Target, the phosphocarrier protein HPr from Eubacteriales: MKEFSVTVNSATGLHARPASQLVSEASKFKSDIKLNKGDVSVNGKSIMGVLGLGVLTGDTIRITAEGTDEHEAVNALEALFEAGL

Starting antibody Fv: VH: DVQLQESGPSLVKPSQTLSLTCSVTGDSIAAQFWSWIRKFPGNRLEYMGYVFDPDLLPYNPSLKSRISITRDTSKNQYYLDLNSVTTEDTATYYCANLLLNYWGQGTLVTVSA VL: DIVLTQSPATLSVTPGNSVSLSCRASQSEYSEHHWYQQKSHESPRLLIKAQTQPPSGIPSRFSGSGSGTDFTLSINSVETEDFGMYFCQQYYNGLLTFGGGTKLEIK

In silico complex, binder last:
């Protein structure tokens, strides 16, 4: 299992379009991907899950990937947040 | 703060297209995913579909051939079109966001000859 | 596809007593499980999200529990305003699925 924490910089948090971008990228990988905010964990490939997590600008979330492509998944998702997500 | 209101006909004849409008206030429709849900006589709820981007239209497979959900961001409205209705489409129709924490009041549509 | 089976279909209760409503999923999913209340002539209202989390404004007598395939909504000390329909809901594989509902009525 690989993981990283990130502070969300997107002006809308993980709403609508940023949420769609995250879900689309996560869905490219076979790994089980989860987003964690406090005690709540959601499927990172589920648009309803990601939206329901209620991530705002400035919130810190922990993202986990577990599977055969877990390194690639973490690298791609981390790059997505570095690019301004 | 966010409010949804359904509008459209209350009576539709079989074989016609049922067309409904949802007007949204208090938020831009570009900011969320928006859905249609219906409640049949006997209290069964059915998710119909949502609209996000014009290229992503996840519909309930049972309705796939008959349903279209579209939006107009300039009017802050989104729409339901259900083709070729039968009396089995008689239901109360609700607009709601995808998270289902904002619902319209619902509008009863009766399909009758 | 996932099927959500709610039991009982109808639950008669005297106000002041406590009740539990059951929802069983046909498959164990990593998915959020939600509960909705619908009173006569009203729109559905989100009551519990993500198995256990009531939104702001939900009375403390409502609580949710469960995991895997078995989920429960508990109402401590039912009040007359609580009568109506209760639905469970999950999101699975791009599809929102509702249970058939439990009608809570006065005994």
């Amino acid at each position: 299992m690989k993981e990283f924490s990130v502070t969300v910089n997107s002006a809308t948090g993980l709403h609508a379009r940023p949420a769609s971008q995250l879900v689309s990228e996560a869905s490219k990988f076979k790994s089980d991907i989860k987003l964690n905010k406090g005690d709540v964990s959601v499927n990172g490939k589920s648009i309803m899950g990601v939206l329901g997590l209620g991530v705002l600008t400035g919130d810190t979330i922990r993202i986990t990937a577990e599977g055969t492509d877990e390194h690639e998944a973490v690298n791609a998702l981390e790059a997505l947040f570095e690019a301004g997500l | 703060d966010v409010q949804l209101q359904e509008s459209g006909p209350s009576l539709v004849k079989p074989s016609q297209t049922l067309s409904l409008t949802c007007s949204v206030t208090g938020d831009s429709i570009a900011a969320q995913f928006w859905s249609w849900i219906r409640k049949f006589p006997g209290n069964r709820l059915e998710y119909m579909g949502y609209v996000f981007d014009p290229d992503l239209l996840p519909y309930n497979p049972s309705l796939k051939s008959r349903i279209s959900i579209t939006r107009d961001t300039s009017k802050n409205q989104y729409y339901l079109d259900l083709n070729s209705v039968t009396t089995e489409d008689t239901a109360t129709y609700y607009c709601a966001n995808l998270l289902l924490n904002y619902w319209g009041q619902g509008t009863l549509v009766t399909v009758s000859a | 596809d996932i099927v959500l089976t709610q039991s009982p279909a109808t639950l008669s209760v005297t106000p002041g007593n406590s009740v539990s409503l059951s929802c069983r999923a046909s498959q164990s999913e990593y998915s959020e499980h939600h509960w909705y209340q619908q009173k006569s002539h009203e729109s559905p209202r989100l009551l519990i999200k993500a198995q256990t989390q009531p939104p702001s404004g939900i009375p403390s007598r409502f609580s949710g529990s469960g995991s895997g395939t078995d989920f429960t909504l508990s109402i401590n000390s039912v009040e007359t305003e609580d009568f109506g329909m209760y639905f469970c809901q999950q999101y699975y594989n791009g599809l929102l699925t509702f249970g058939g509902g439990t009608k809570l009525e006065i005994k």

The site spans a helical surface of HPr (R17, S20, V23, S24 and I47 to G52), the strand from V40 to N43, and adjoining loops. Numbering is sequential along each chain; antibody residues are marked heavy-chain or light-chain, and the residues they contact belong to HPr. All structures and binding effects described here are computed rather than measured. Each trial is compared with the parent, the best design up to that point.

The first trial combines heavy-chain F52→Y and D53→G in CDR-H2, and predicted binding is essentially unchanged. F52 lies against A16 and S20, whereas tyrosine keeps only S20. Glycine gives up the salt bridge from D53 to R17. These contacts do not explain why the pair is tolerated, and the starting design remains the parent.

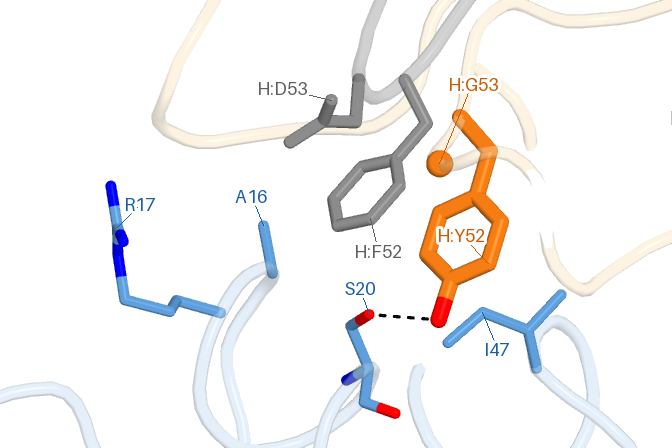
Heavy-chain F52→Y and D53→G near HPr A16, R17 and S20, with old side chains gray, new ones orange and target residues blue. Each close-up shows one of several predicted models, with close polar atoms joined by dashes; the discussion ignores those that don't recur across predictions.

Heavy-chain Q32→I (CDR-H1) with light-chain E32→V (CDR-L1) is predicted to impair binding. In the parent, the glutamine only grazes A16, while the glutamate rests on V42. Both give way to shorter, branched, nonpolar side chains, and the variant cannot be placed reliably on HPr. Either mutation could be responsible.

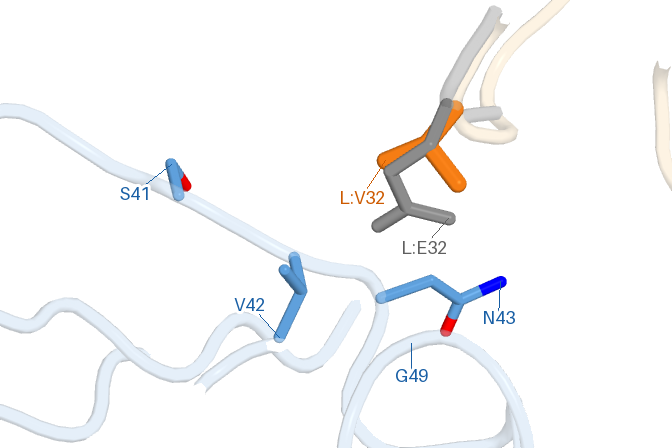
Light-chain E32→V near HPr S41, V42 and N43, with the variant overlaid on the parent's pose.

With heavy-chain F33→N, predicted binding is reduced. This CDR-H1 phenylalanine covers a hydrophobic patch formed by A16, I47 and L51. A small polar amide probably cannot replace that cover, and no dependable binding mode emerges.

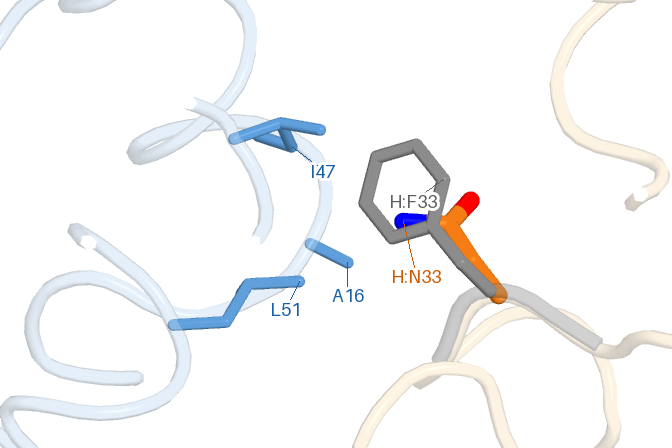
Heavy-chain F33→N near HPr A16, I47 and L51, with the variant overlaid on the parent's pose.

The CDR-H3 pair heavy-chain L98→Y and L99→T is predicted to be damaging. L98 brushes I47, M48 and L51, and L99 sits against M48, L51 and G52. The variant's placement is uncertain. Tyrosine may crowd this nonpolar surface, or threonine may cover too little of it.

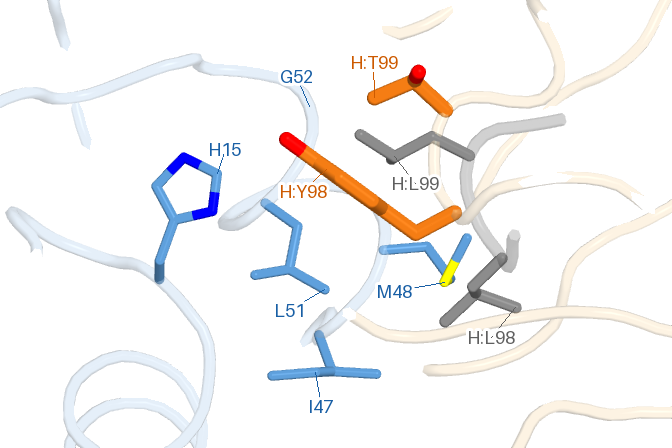
Heavy-chain L98→Y and L99→T near HPr I47, M48, L51 and G52.

Light-chain E32→P yields a variant predicted to bind more weakly. The parent's glutamate contacts V42, while the proline variant has no reliable pose. As with valine, the replacement lacks glutamate's reach and polar tip, which may matter beside this strand; proline also constrains the loop backbone.

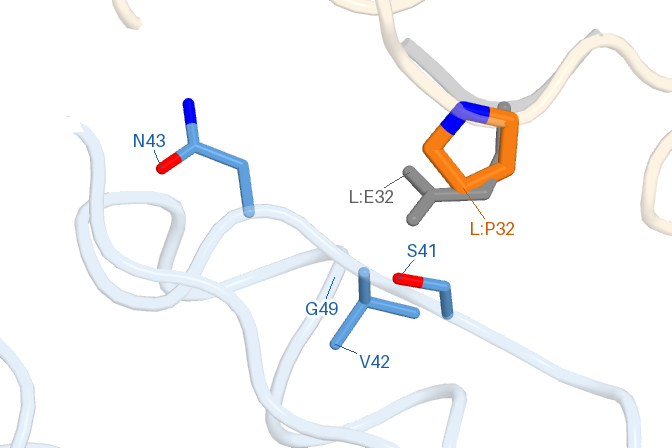
Light-chain E32→P near HPr S41, V42 and N43, with the variant overlaid on the parent's pose.

When heavy-chain L100→F (CDR-H3) is paired with light-chain E29→V (CDR-L1), predicted binding is improved. L100 has no persistent contact, but the larger phenylalanine reaches M48, and aromatic rings pack well against methionine. Light-chain position 29 stays off the target, while light-chain E32 gains a hydrogen bond to S46. The ring is a plausible contributor, though it is not tested alone. Both mutations enter the parent.

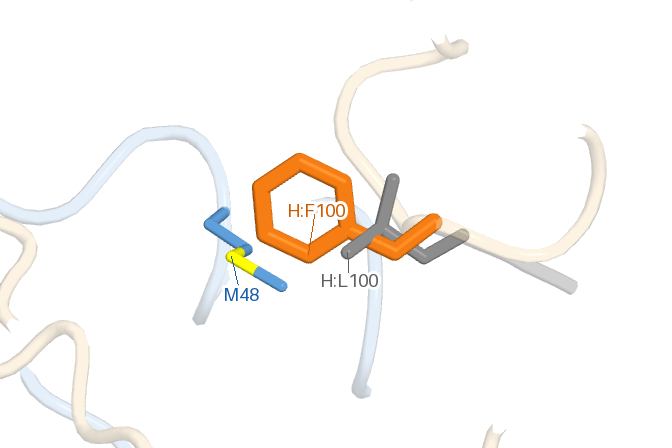
Heavy-chain L100→F beside HPr M48.

Light-chain Y91→I, in CDR-L3, is predicted to impair binding. The tyrosine lies against M48, and with isoleucine the complex is no longer modelled with confidence. A compact, branched side chain may be a poor substitute for the broad face of a ring.

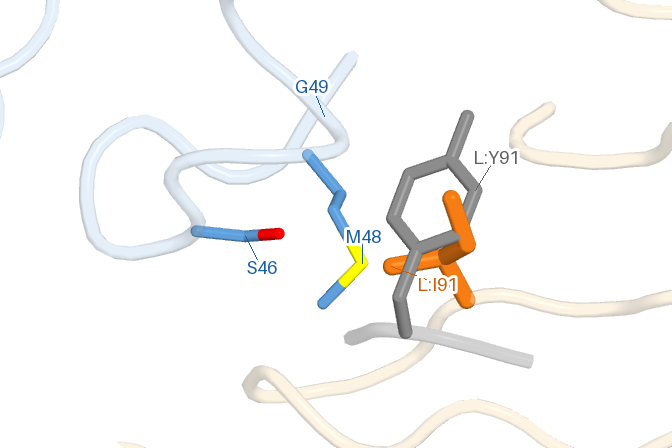
Light-chain Y91→I near HPr S46, M48 and G49.

Heavy-chain F33→L together with light-chain N93→F (CDR-L3) is inferior by the score, and its pose is uncertain. Leucine keeps position 33 hydrophobic but offers less surface to A16, I47 and L51. Phenylalanine adds bulk where N93 makes no lasting contact. The result fits a need for the heavy-chain ring, although the light-chain mutation could also be the cause.

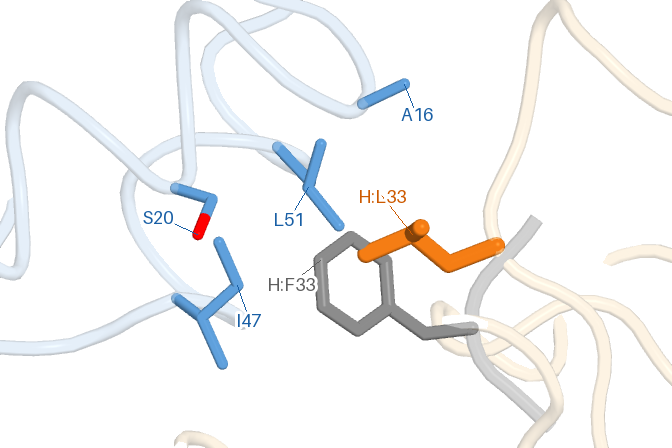
Heavy-chain F33→L near HPr A16, I47 and L51.

Combining heavy-chain P54→D (CDR-H2) with light-chain N93→T gives a variant predicted to bind much more tightly. Neither original residue engages HPr steadily. The aspartate now lies against S20 and hydrogen-bonds to it, a natural pairing for a carboxylate and a serine, while the threonine just brushes S46. Backbone hydrogen bonds also appear from heavy-chain D53 to R17 and from light-chain Y92 to N43. Meanwhile, heavy-chain L99 leaves M48 and light-chain E32 loses its bond to S46. The gain may therefore reflect a wider resettling of the interface, and cannot be assigned to one mutation. Both are carried forward.

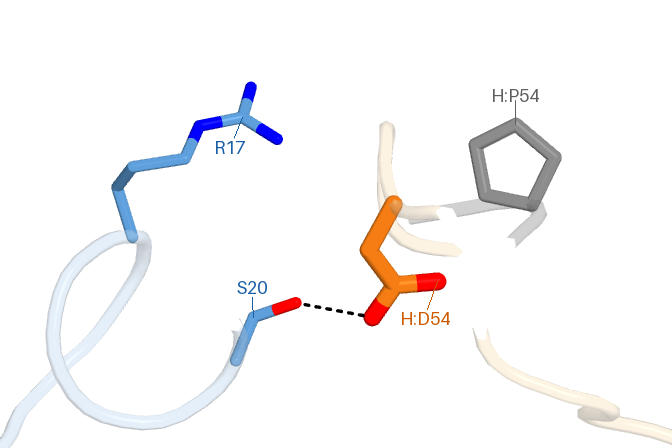
Heavy-chain P54→D near HPr R17 and S20, with the previous binder overlaid on the new pose.

Predicted binding is reduced by heavy-chain L56→D. This CDR-H2 leucine rests on V23, S24 and I47, a largely nonpolar surface with which aspartate keeps no contact. Heavy-chain D54 also leaves S20, and the heavy-chain D53 backbone bond to R17 disappears, suggesting that the leucine helps hold the loop in place.

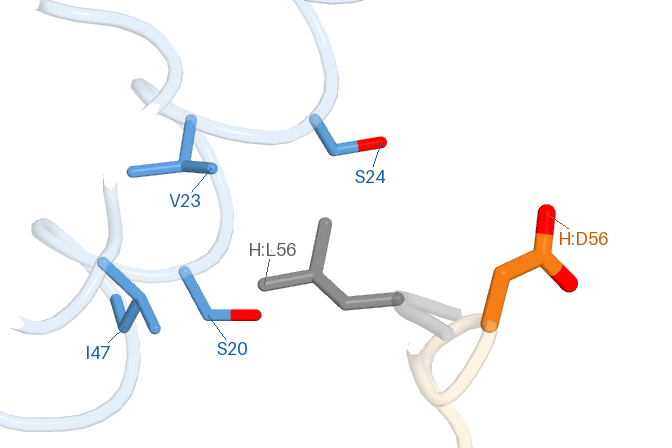
Heavy-chain L56→D near HPr S20, V23, S24 and I47.

Heavy-chain L56→I with light-chain Y91→F is predicted to be strongly damaging. Phenylalanine preserves the tyrosine's backbone hydrogen bond to S46 and its packing on M48 and G49. Isoleucine, however, loses V23, S24 and I47, and both the heavy-chain D53 backbone bond to R17 and heavy-chain D54 packing on S20 vanish. This suggests that position 56 needs leucine's shape as well as its hydrophobicity, though a cost from removing the tyrosine hydroxyl is not excluded.

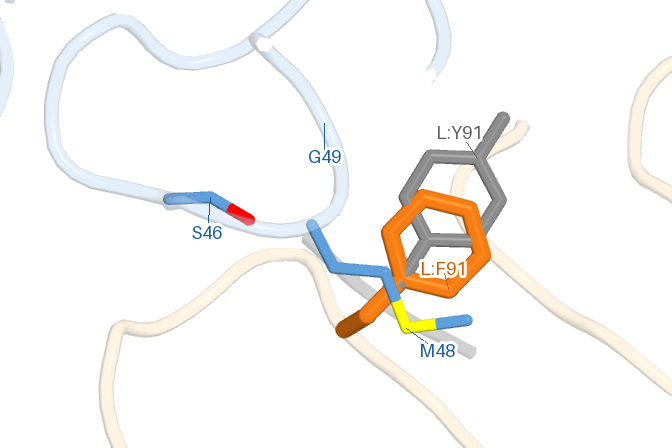
Light-chain Y91→F near HPr S46, M48 and G49.

With heavy-chain L99→F, the Fv is predicted to bind far more weakly. The leucine contacts L51; phenylalanine adds M48, which heavy-chain L98 now reaches too. Yet heavy-chain D54 loses S20, and heavy-chain D53 loses its backbone bond to R17. The larger ring may shift the antibody, gaining local packing at the expense of CDR-H2.

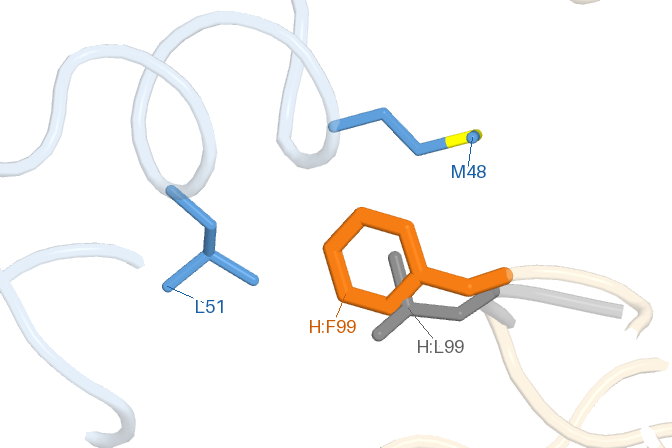
Heavy-chain L99→F near HPr M48 and L51, with the parent overlaid on the new pose.

Heavy-chain F52→S plus light-chain Y91→W is predicted to impair binding severely. F52 spans A16, R17 and S20, none of which serine holds. Tryptophan retains the backbone bond to S46 and the M48 contact, but trades G49 for I47. Light-chain S31 gains a hydrogen bond to the S41 backbone, while heavy-chain D53 loses its backbone bond to R17 and heavy-chain L56 leaves S24. Removing the ring at heavy-chain 52 is a plausible cause, but tryptophan's bulk may contribute.

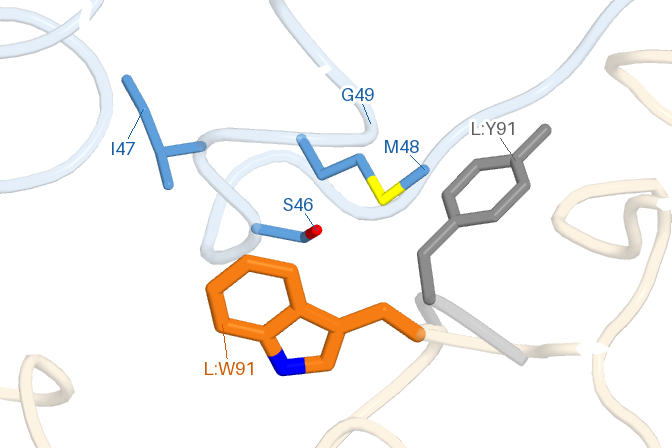
Light-chain Y91→W near HPr S46, I47, M48 and G49.

Light-chain G94→N, in CDR-L3, is predicted to be advantageous. Glycine has no stable contact, whereas asparagine hydrogen-bonds to the backbone of K45 and I47. Its amide can both donate and accept hydrogen bonds, which probably suits these exposed peptide groups. Light-chain Q51 in CDR-L2 also gains packing on V40 and a bond to the S41 backbone. This variant becomes the parent.

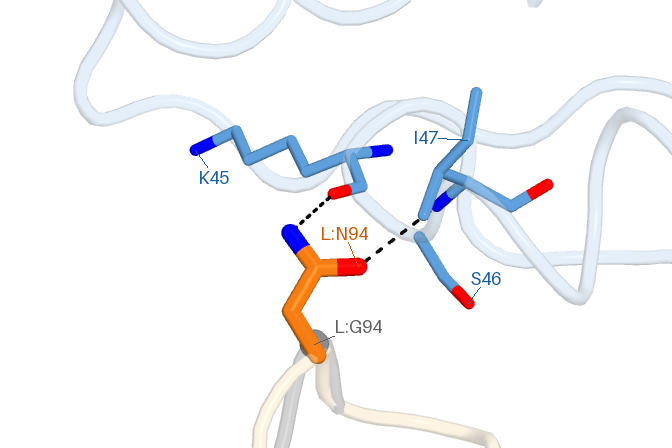
Light-chain G94→N near HPr K45, S46 and I47.

For heavy-chain L56→N with the reversion heavy-chain F100→L, predicted binding is reduced. Asparagine loses the leucine's contacts with V23 and S24, and L100 only skims M48 where the ring had packed against it. Both mutations remove nonpolar contact, so their shares of the loss are unresolved, and neither is kept.

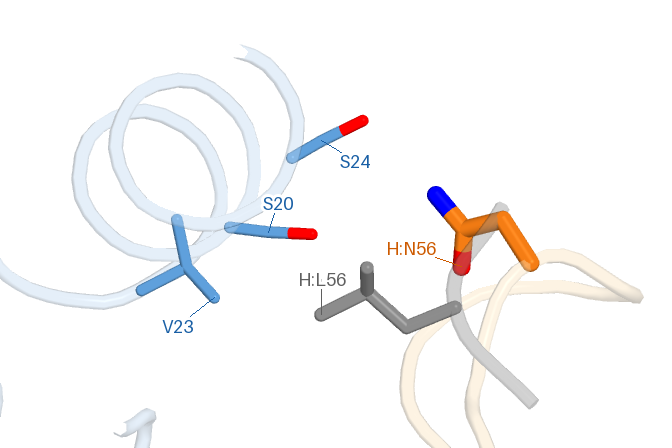
Heavy-chain L56→N near HPr S20, V23 and S24.

The best design overall carries heavy-chain P54→D and L100→F with light-chain E29→V, N93→T and G94→N. Its interface is modelled with confidence, and it is predicted to bind much more tightly than the starting Fv.

Final sequence: VH: DVQLQESGPSLVKPSQTLSLTCSVTGDSIAAQFWSWIRKFPGNRLEYMGYVFDDDLLPYNPSLKSRISITRDTSKNQYYLDLNSVTTEDTATYYCANLLFNYWGQGTLVTVSA VL: DIVLTQSPATLSVTPGNSVSLSCRASQSVYSEHHWYQQKSHESPRLLIKAQTQPPSGIPSRFSGSGSGTDFTLSINSVETEDFGMYFCQQYYTNLLTFGGGTKLEIK

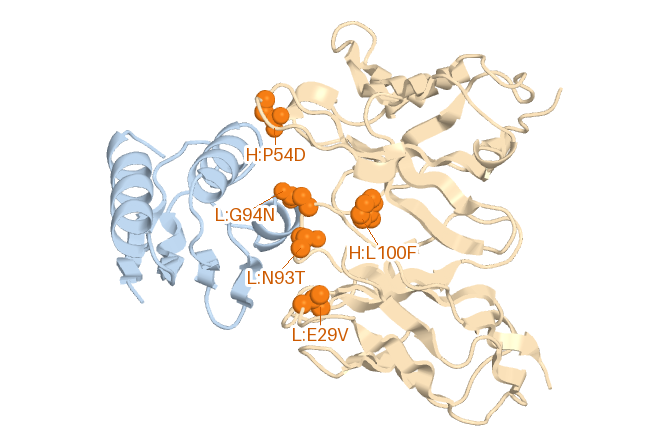
The final complex, with HPr pale blue, the antibody pale orange and side chains that differ from the start as orange spheres.

For this target, the predictions favor a hydrophobic center bordered by hydrogen bonds. At the center, they favor phenylalanine at heavy-chain 33 over A16, I47 and L51, leucine at heavy-chain 99 against L51, and aromatic rings at light-chain 91 and probably heavy-chain 100 against M48. Along the helix from R17 to S24, the preferred CDR-H2 has an aromatic residue at heavy-chain 52, aspartate at 54 facing S20, and leucine at 56 on V23 and S24; the salt bridge from heavy-chain D53 to R17 appears less important. On the other side, the predictions favor asparagine at light-chain 94 for the K45 and I47 backbone, and a long polar residue at light-chain 32 beside V42 and N43. They argue against small or polar replacements at the hydrophobic contacts, aspartate, asparagine or isoleucine at heavy-chain 56, proline at light-chain 32, and extra bulk at heavy-chain 99, where added packing comes with the loss of CDR-H2 hydrogen bonds.